Q: The target is the XkdN-like protein from Bacillales.

Target sequence: MSKRLTVTDLLKEKEKYVMKDNVTEELYIERLDATITIQKPSRSLVLEAHGIEEEGGSDIFLIYNSVTEPNLKDAELQKAFDCKEPTDIVEKVFSPGEIVTIAQYGLSLAGYSDSVKRVKDLKN

Starting nanobody sequence: EVQLVESGGGLVQAGESLRLSCAASGSVDNVKLSGWYRQPPGKQREGVAAIVFNDLELYAESVKGRFAISKANAKNTVYLQMNSLRPEDTAVYYCKVQIGTKSYWGQGTQVTVSS

Structure prediction before any mutation:
Amino acid sequence: MSKRLTVTDLLKEKEKYVMKDNVTEELYIERLDATITIQKPSRSLVLEAHGIEEEGGSDIFLIYNSVTEPNLKDAELQKAFDCKEPTDIVEKVFSPGEIVTIAQYGLSLAGYSDSVKRVKDLKN
Amino acid sequence: EVQLVESGGGLVQAGESLRLSCAASGSVDNVKLSGWYRQPPGKQREGVAAIVFNDLELYAESVKGRFAISKANAKNTVYLQMNSLRPEDTAVYYCKVQIGTKSYWGQGTQVTVSS
């Protein structure tokens, strides 16, 4: 069952219906017993990340630019982990399996906001 | 092992259309991303369009509204419909497929758009 979206609905709950560039999700990392925050990657970021030829490089780049807490770009953090390149931090903080899973949630976050279905395909 | 074969490139005049195809050989389960990248003469390779596994279509701003990416899963084939072609679309176009952490790239197909 669905309702017709009205001007009144949009005005009443503007915060709900406004498209947000700043969508985030918290992920629990069992090994660390802690949560991290990932921000919805922009479409251009996803395209750029997946232009990287090195195996695993797309996931690392995506995570580096999408995780907002902890701040992976923090200069003191980078020095503490002896990072030669900024993205080195990703493999120093996260295990290979965690990297794959975090990146997959990031891609899913980029894709899930635009679900549109024909009314005839809905269950009653 | 996955091999990608691009086809459909060529020489066309500005304003015309081309359709690129990228056929994958081998087993292609759980494809994370399928996409097209291009390398213009003397420039770095850039992203053109991609499909992320939940049918999310991504486009570079320079091609939005003119190019359309699509996928025929039964044929393991990804398409790029290129309409209203411009001379600046001239490039070698590469197909990419990502499965897990592995990326597979095609050999590239030349698209040349004359004025």

A: Every structure and binding effect discussed here is a computational prediction, with no experimental measurement behind it.

Q: Numbering each chain sequentially, the first candidate is L33V in the binder's CDR1, where leucine rests against target H50. What happens?

A: The prediction is essentially unchanged, and the starting design remains the incumbent, the best so far. Valine still meets H50, so the smaller hydrophobic side chain appears sufficient.

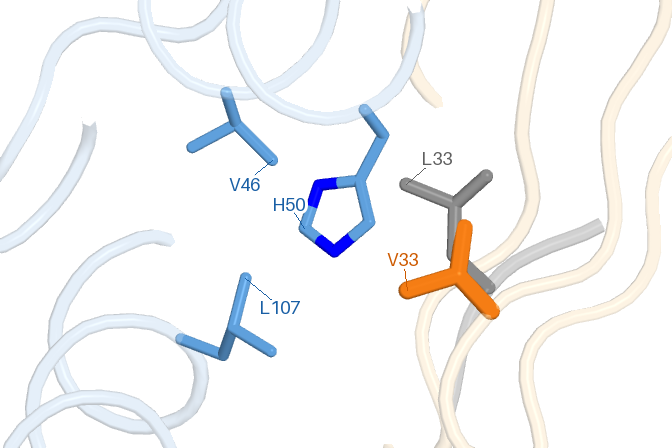
L33V beside target V46, H50 and L107, with the old side chain gray, the new one orange and target residues blue. Each close-up shows one of several predicted models, with close polar atoms joined by dashes; the text counts only contacts that most of the models share.

Q: What about N54F in CDR2? The asparagine only grazes target S108.

A: That gives a large predicted loss. The candidate has no reliable modelled pose, so its contacts cannot be read. A bulky aromatic ring may be hard to accommodate beside this target helix.

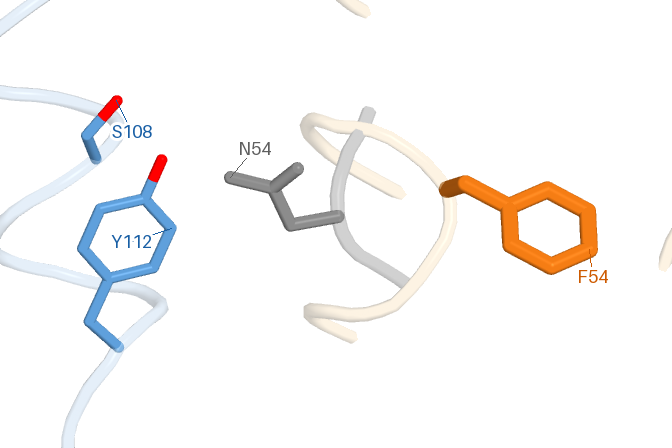
N54F laid onto the earlier design's pose, with target S108 and Y112.

Q: Binder L58, also in CDR2, lies against target R43, V46 and L47. How does L58G fare?

A: The predicted loss is large, and the binder cannot be placed with confidence. Glycine removes the side chain and loosens the backbone, probably leaving this largely hydrophobic patch of helix uncovered.

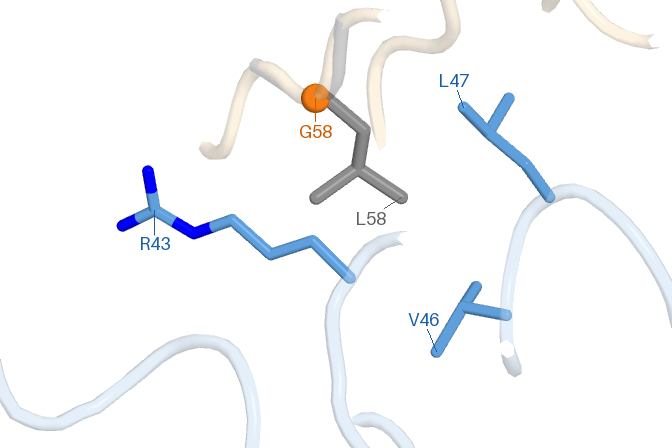
L58G superimposed on the earlier design's pose, with target R43, V46 and L47.

Q: Nearby, binder L56 sits against target A110 and G111. What does L56Y do?

A: It brings a large predicted gain and becomes the incumbent. Tyrosine keeps both contacts and reaches target D114, adding packing and a hydrogen bond. Elsewhere, binder N54 bonds to the backbone of target S108, while binder K96 stops packing against target H50. The small alanine and glycine plausibly leave room for a broad ring with a polar tip.

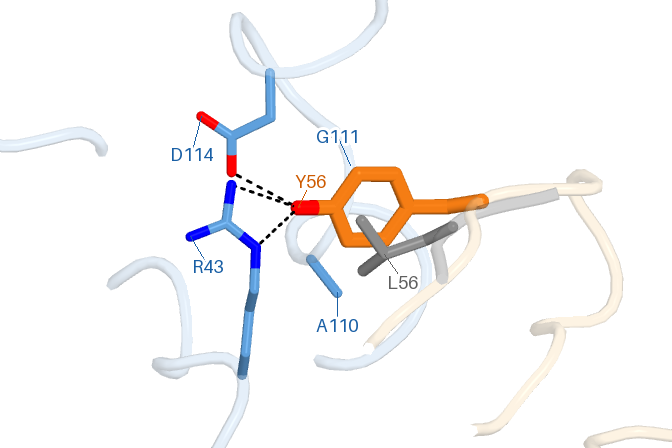
L56Y with target R43, A110, G111 and D114.

Q: In CDR1, K32 forms a salt bridge with target D59 and leans on target L107. And K32R?

A: A predicted gain makes this the incumbent, now carrying K32R+L56Y. Arginine retains the salt bridge, shifts its packing to target Q104 and hydrogen bonds to it. Binder K96 also gains a hydrogen bond to target H50. The branched guanidinium group likely helps by serving two polar partners at once.

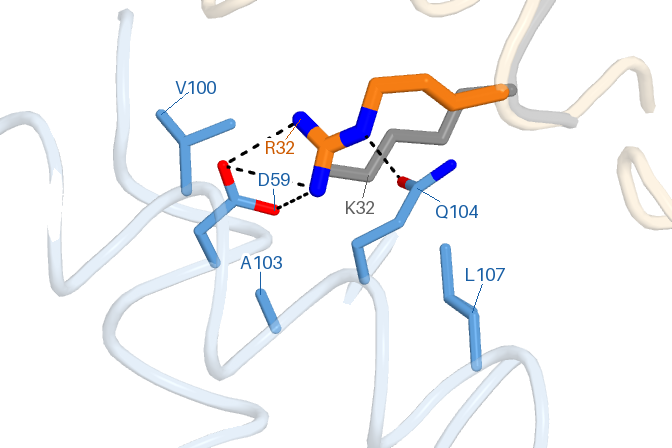
K32R with target D59, Q104 and L107.

Q: In this incumbent, binder L58 contacts target R43 and V46. What comes of L58I?

A: The prediction stays level, and the edit is not kept. Isoleucine touches both residues plus target L47, suggesting that either branched hydrophobic side chain covers the patch adequately.

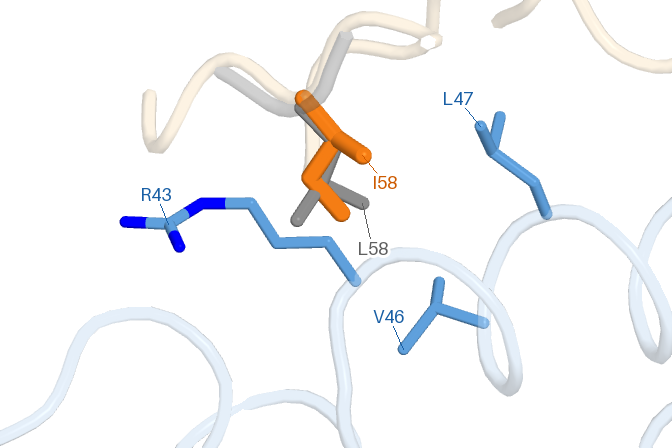
L58I against target R43, V46 and L47.

Q: And L58N, replacing that same leucine against target R43 and V46?

A: A large predicted loss follows, although asparagine reaches both and target L47. Other contacts rearrange: binder K96, for example, trades a hydrogen bond to target H50 for one to the backbone of target I52. Burying a polar amide against valine and leucine probably costs hydration that the patch cannot repay.

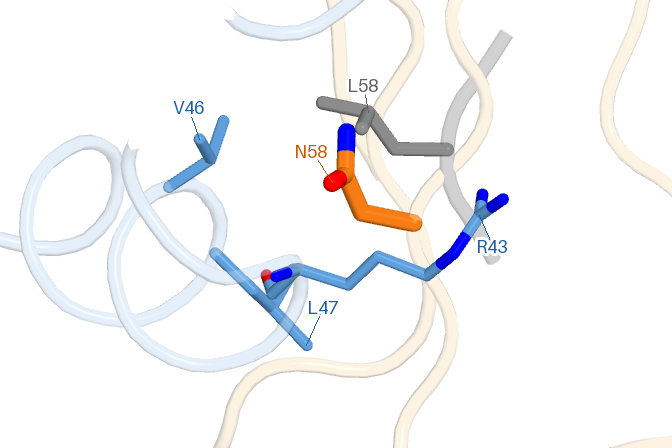
L58N against target R43, V46 and L47.

Q: Consider V52I+Y59F+T101I. In CDR2, V52 contacts target L107 and Y59 skims target R43 and L47. In CDR3, T101 hydrogen bonds to target E55 and shares a backbone hydrogen bond with target G56.

A: Together they produce a large predicted loss. Binder I52 and F59 keep the old contacts, while I101 exchanges its hydrogen bonds for packing on target V100. Binder R32, Y37 and K96 also lose hydrogen bonds, though Q98 gains one. A disturbed polar network may be responsible, but no single edit can be blamed.

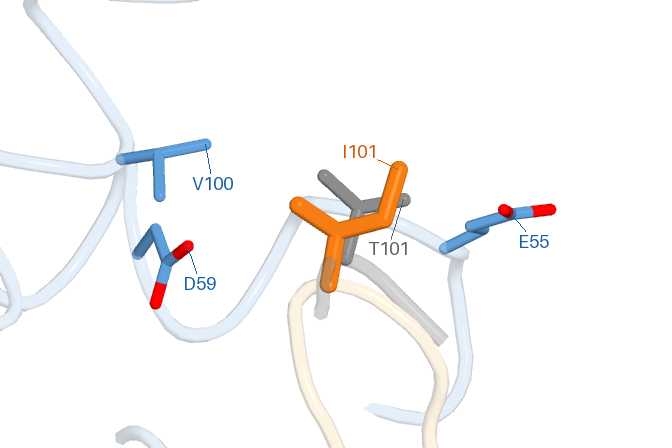
T101I with target E55, D59 and V100.

Q: What about T101P alone, given the threonine's bonds to target E55 and G56?

A: It is predicted to be neutral, so the incumbent stands. Proline makes only glancing contact with target D59 and V100. The threonine's hydrogen bonds therefore seem dispensable, perhaps because water can replace them.

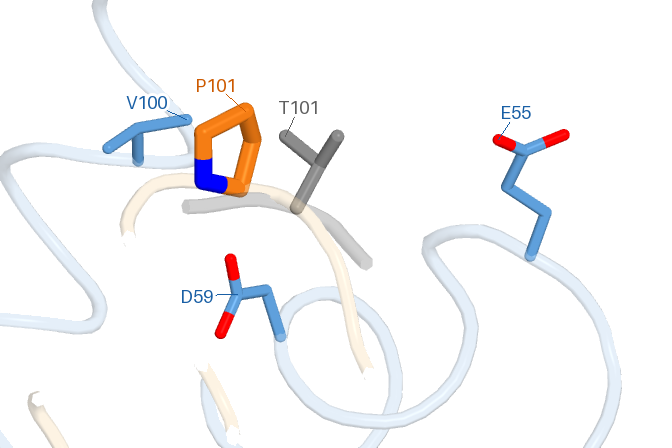
T101P with target E55, D59 and V100.

Q: V28 in CDR1 has no consistent contact with the target. Does V28T matter?

A: There is no appreciable predicted change, and valine stays. Threonine also finds no lasting partner, as expected of a similarly shaped residue outside the interface.

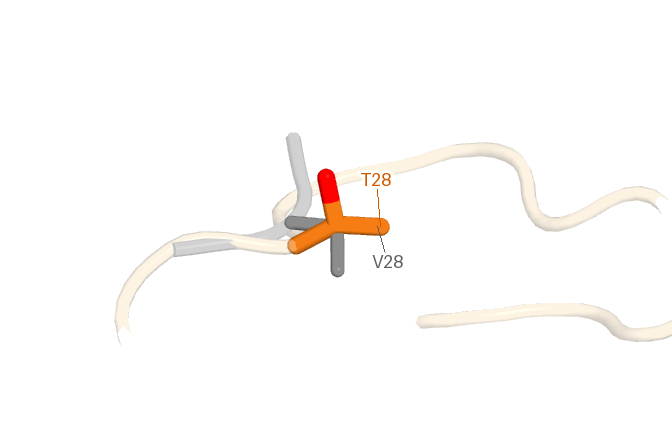
V28T, with no target residue near enough to draw.

Q: How does R32Y+V52M+K96T do? Binder R32 engages target D59 and Q104, V52 meets target L107, and K96 in CDR3 hydrogen bonds to the side chain and backbone of target H50.

A: It suffers a large predicted loss, with no dependable pose. Removing two positively charged anchors at once is a plausible cause, but their effects cannot be separated from the methionine's.

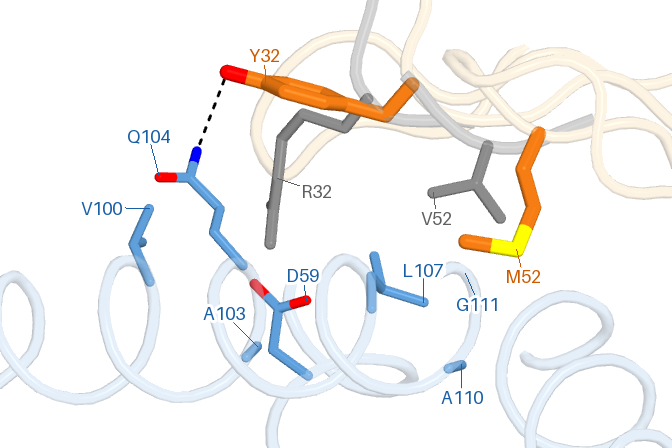
R32Y+V52M with target D59, Q104, L107 and A110.

Q: Take R32S alone, where arginine has the salt bridge to target D59 and both packs and bonds with target Q104.

A: Here too the predicted loss is large. Serine scarcely reaches target Q104 and L107, the salt bridge disappears, and binder Q98 loses its hydrogen bond to target D59. This position appears to need length and positive charge.

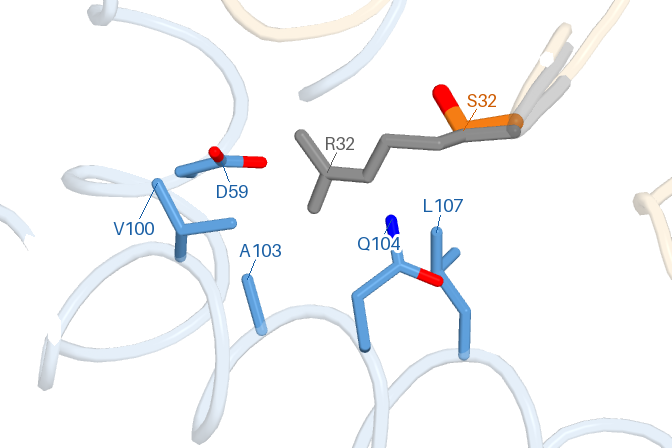
R32S with target D59, Q104 and L107.

Q: What of N54S+G100V+S103A? All three binder residues make light contact: N54 with target L107 and S108, and CDR3's G100 and S103 with target D59 and S58, respectively.

A: The result is a predicted loss. Binder S54 and A103 have no stable contacts, and the new valine just brushes the target's own V100. Binder Y56 gains a hydrogen bond to the backbone of target L107, but R32 lets go of target Q104 and K96 loses a bond to target H50. The harm may be indirect, and its source among the three edits is unresolved.

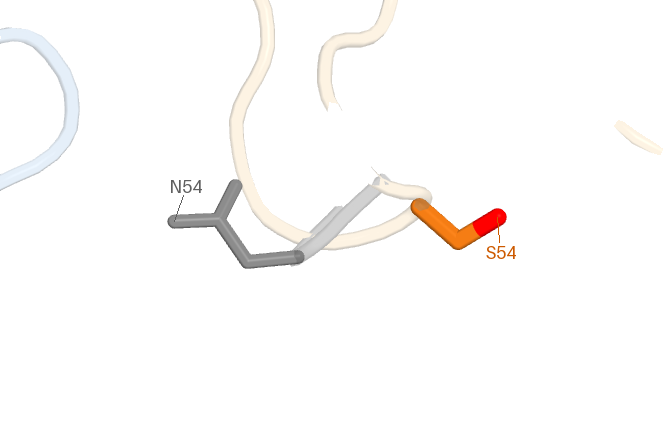
N54S, with the old binder laid onto the new pose and no target residue close enough to draw.

Q: And N54D+L58I+T101P? Binder N54 grazes target L107 and S108, L58 covers target R43 and V46, and T101 bonds to target E55 and G56.

A: This is a predicted gain, and all three edits enter the incumbent. D54 has no steady partner, I58 adds target L47, and P101 settles against target V100. Binder R32 picks up target L107, while Y56 bonds to that residue's backbone and packs against target R43. Binder K64 also no longer sits near the like-charged target R43.

L58I and T101P are each neutral alone, so the benefit could come from N54D or from the combination, perhaps through a better overall fit.

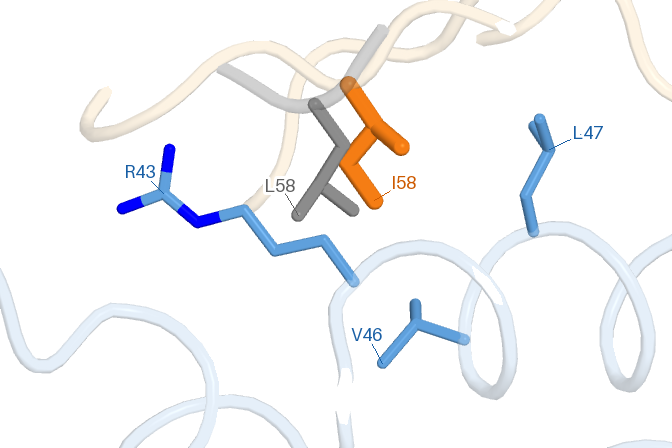
L58I from the combined candidate, with target R43, V46 and L47.

Q: Next is V52L+Y56L+P101A. Binder V52 touches target L107, and P101 touches target V100. Y56 lies on target R43, A110 and G111 and bonds to the L107 backbone.

A: The prediction is about even, leaving the incumbent in place. L52 keeps target L107, L56 keeps only target A110 and G111, and A101 skims target E55 and V100. Binder E57 loses its backbone hydrogen bond to target R43. The contacts do not explain why giving up tyrosine is tolerated here; its earlier advantage may depend on the surrounding residues.

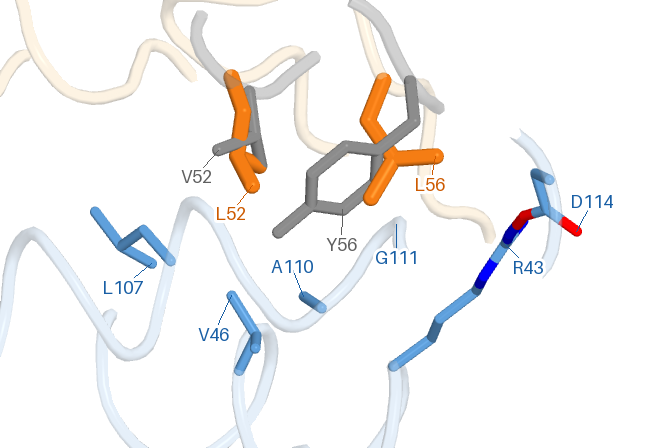
Y56L+V52L with target R43, L107, A110 and G111.

Q: Binder K96 now packs against target H50, bonds to its side chain and backbone, and also bonds to target S58. What does K96N do?

A: It causes a large predicted loss. Asparagine hardly reaches H50, and a new hydrogen bond from binder Q98 to target S58 apparently cannot compensate. Lysine's reach and charged tip likely matter for tying these groups together.

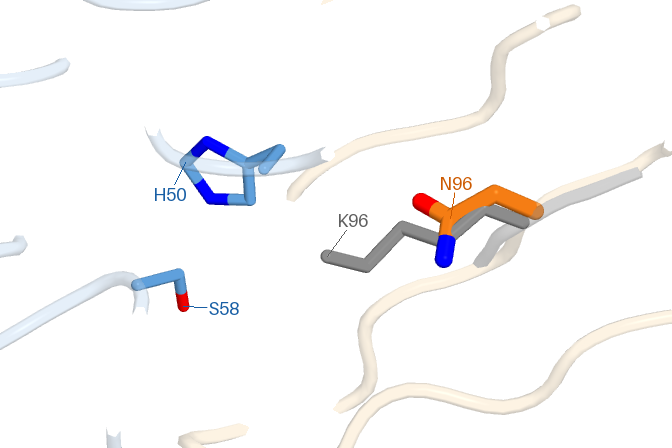
K96N with target H50 and S58.

Q: What about P101A alone, where proline rests on target V100?

A: Predicted binding is much the same, and proline is retained. Alanine also packs against V100, and the backbone of binder S103 gains a hydrogen bond to target E55. The proline ring itself seems unnecessary.

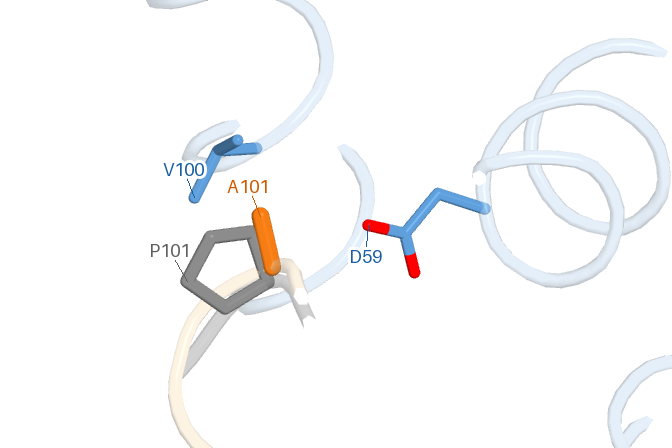
P101A with target D59 and V100.

Q: Which design comes out best overall?

A: The incumbent carrying K32R+N54D+L56Y+L58I+T101P, which shows a large predicted gain over the start and has a confidently modelled interface.

Final sequence: EVQLVESGGGLVQAGESLRLSCAASGSVDNVRLSGWYRQPPGKQREGVAAIVFDDYEIYAESVKGRFAISKANAKNTVYLQMNSLRPEDTAVYYCKVQIGPKSYWGQGTQVTVSS

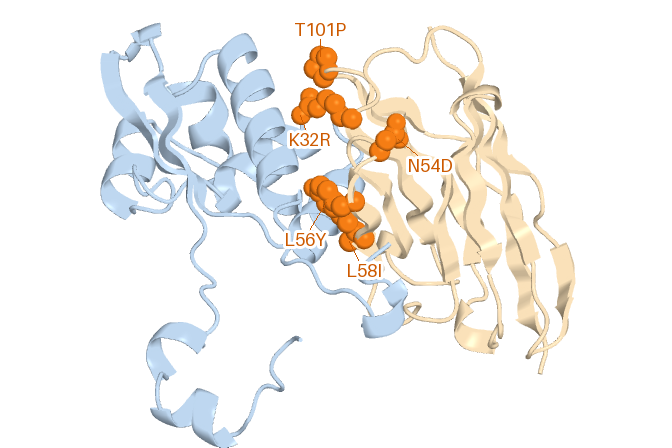
The whole final complex, with the target pale blue, the binder pale orange and side chains that differ from the start as orange spheres.

Q: What does this target want from a binder?

A: The predictions favor long, positively charged side chains at two binder positions: arginine at 32, facing target D59 and Q104, and lysine at 96, facing target H50 and S58. They also favor leucine or isoleucine at 58, over target R43, V46 and L47. Tyrosine at 56 suits the surface at target A110 and G111, although leucine matches it in one combination.

In the model, binder V52 and F53 cover target L107, while framework residues Y37, R45 and W105 engage the target stretch from L47 to E53. None of these is probed by a single edit. Binder positions 28 and 33 tolerate conservative edits, and 101 accepts threonine, proline or alanine. Aspartate at 54 is supported only as part of a combination.

The predictions argue against short replacements at 32 or 96, glycine or a polar amide at 58, and a bulky aromatic at 54.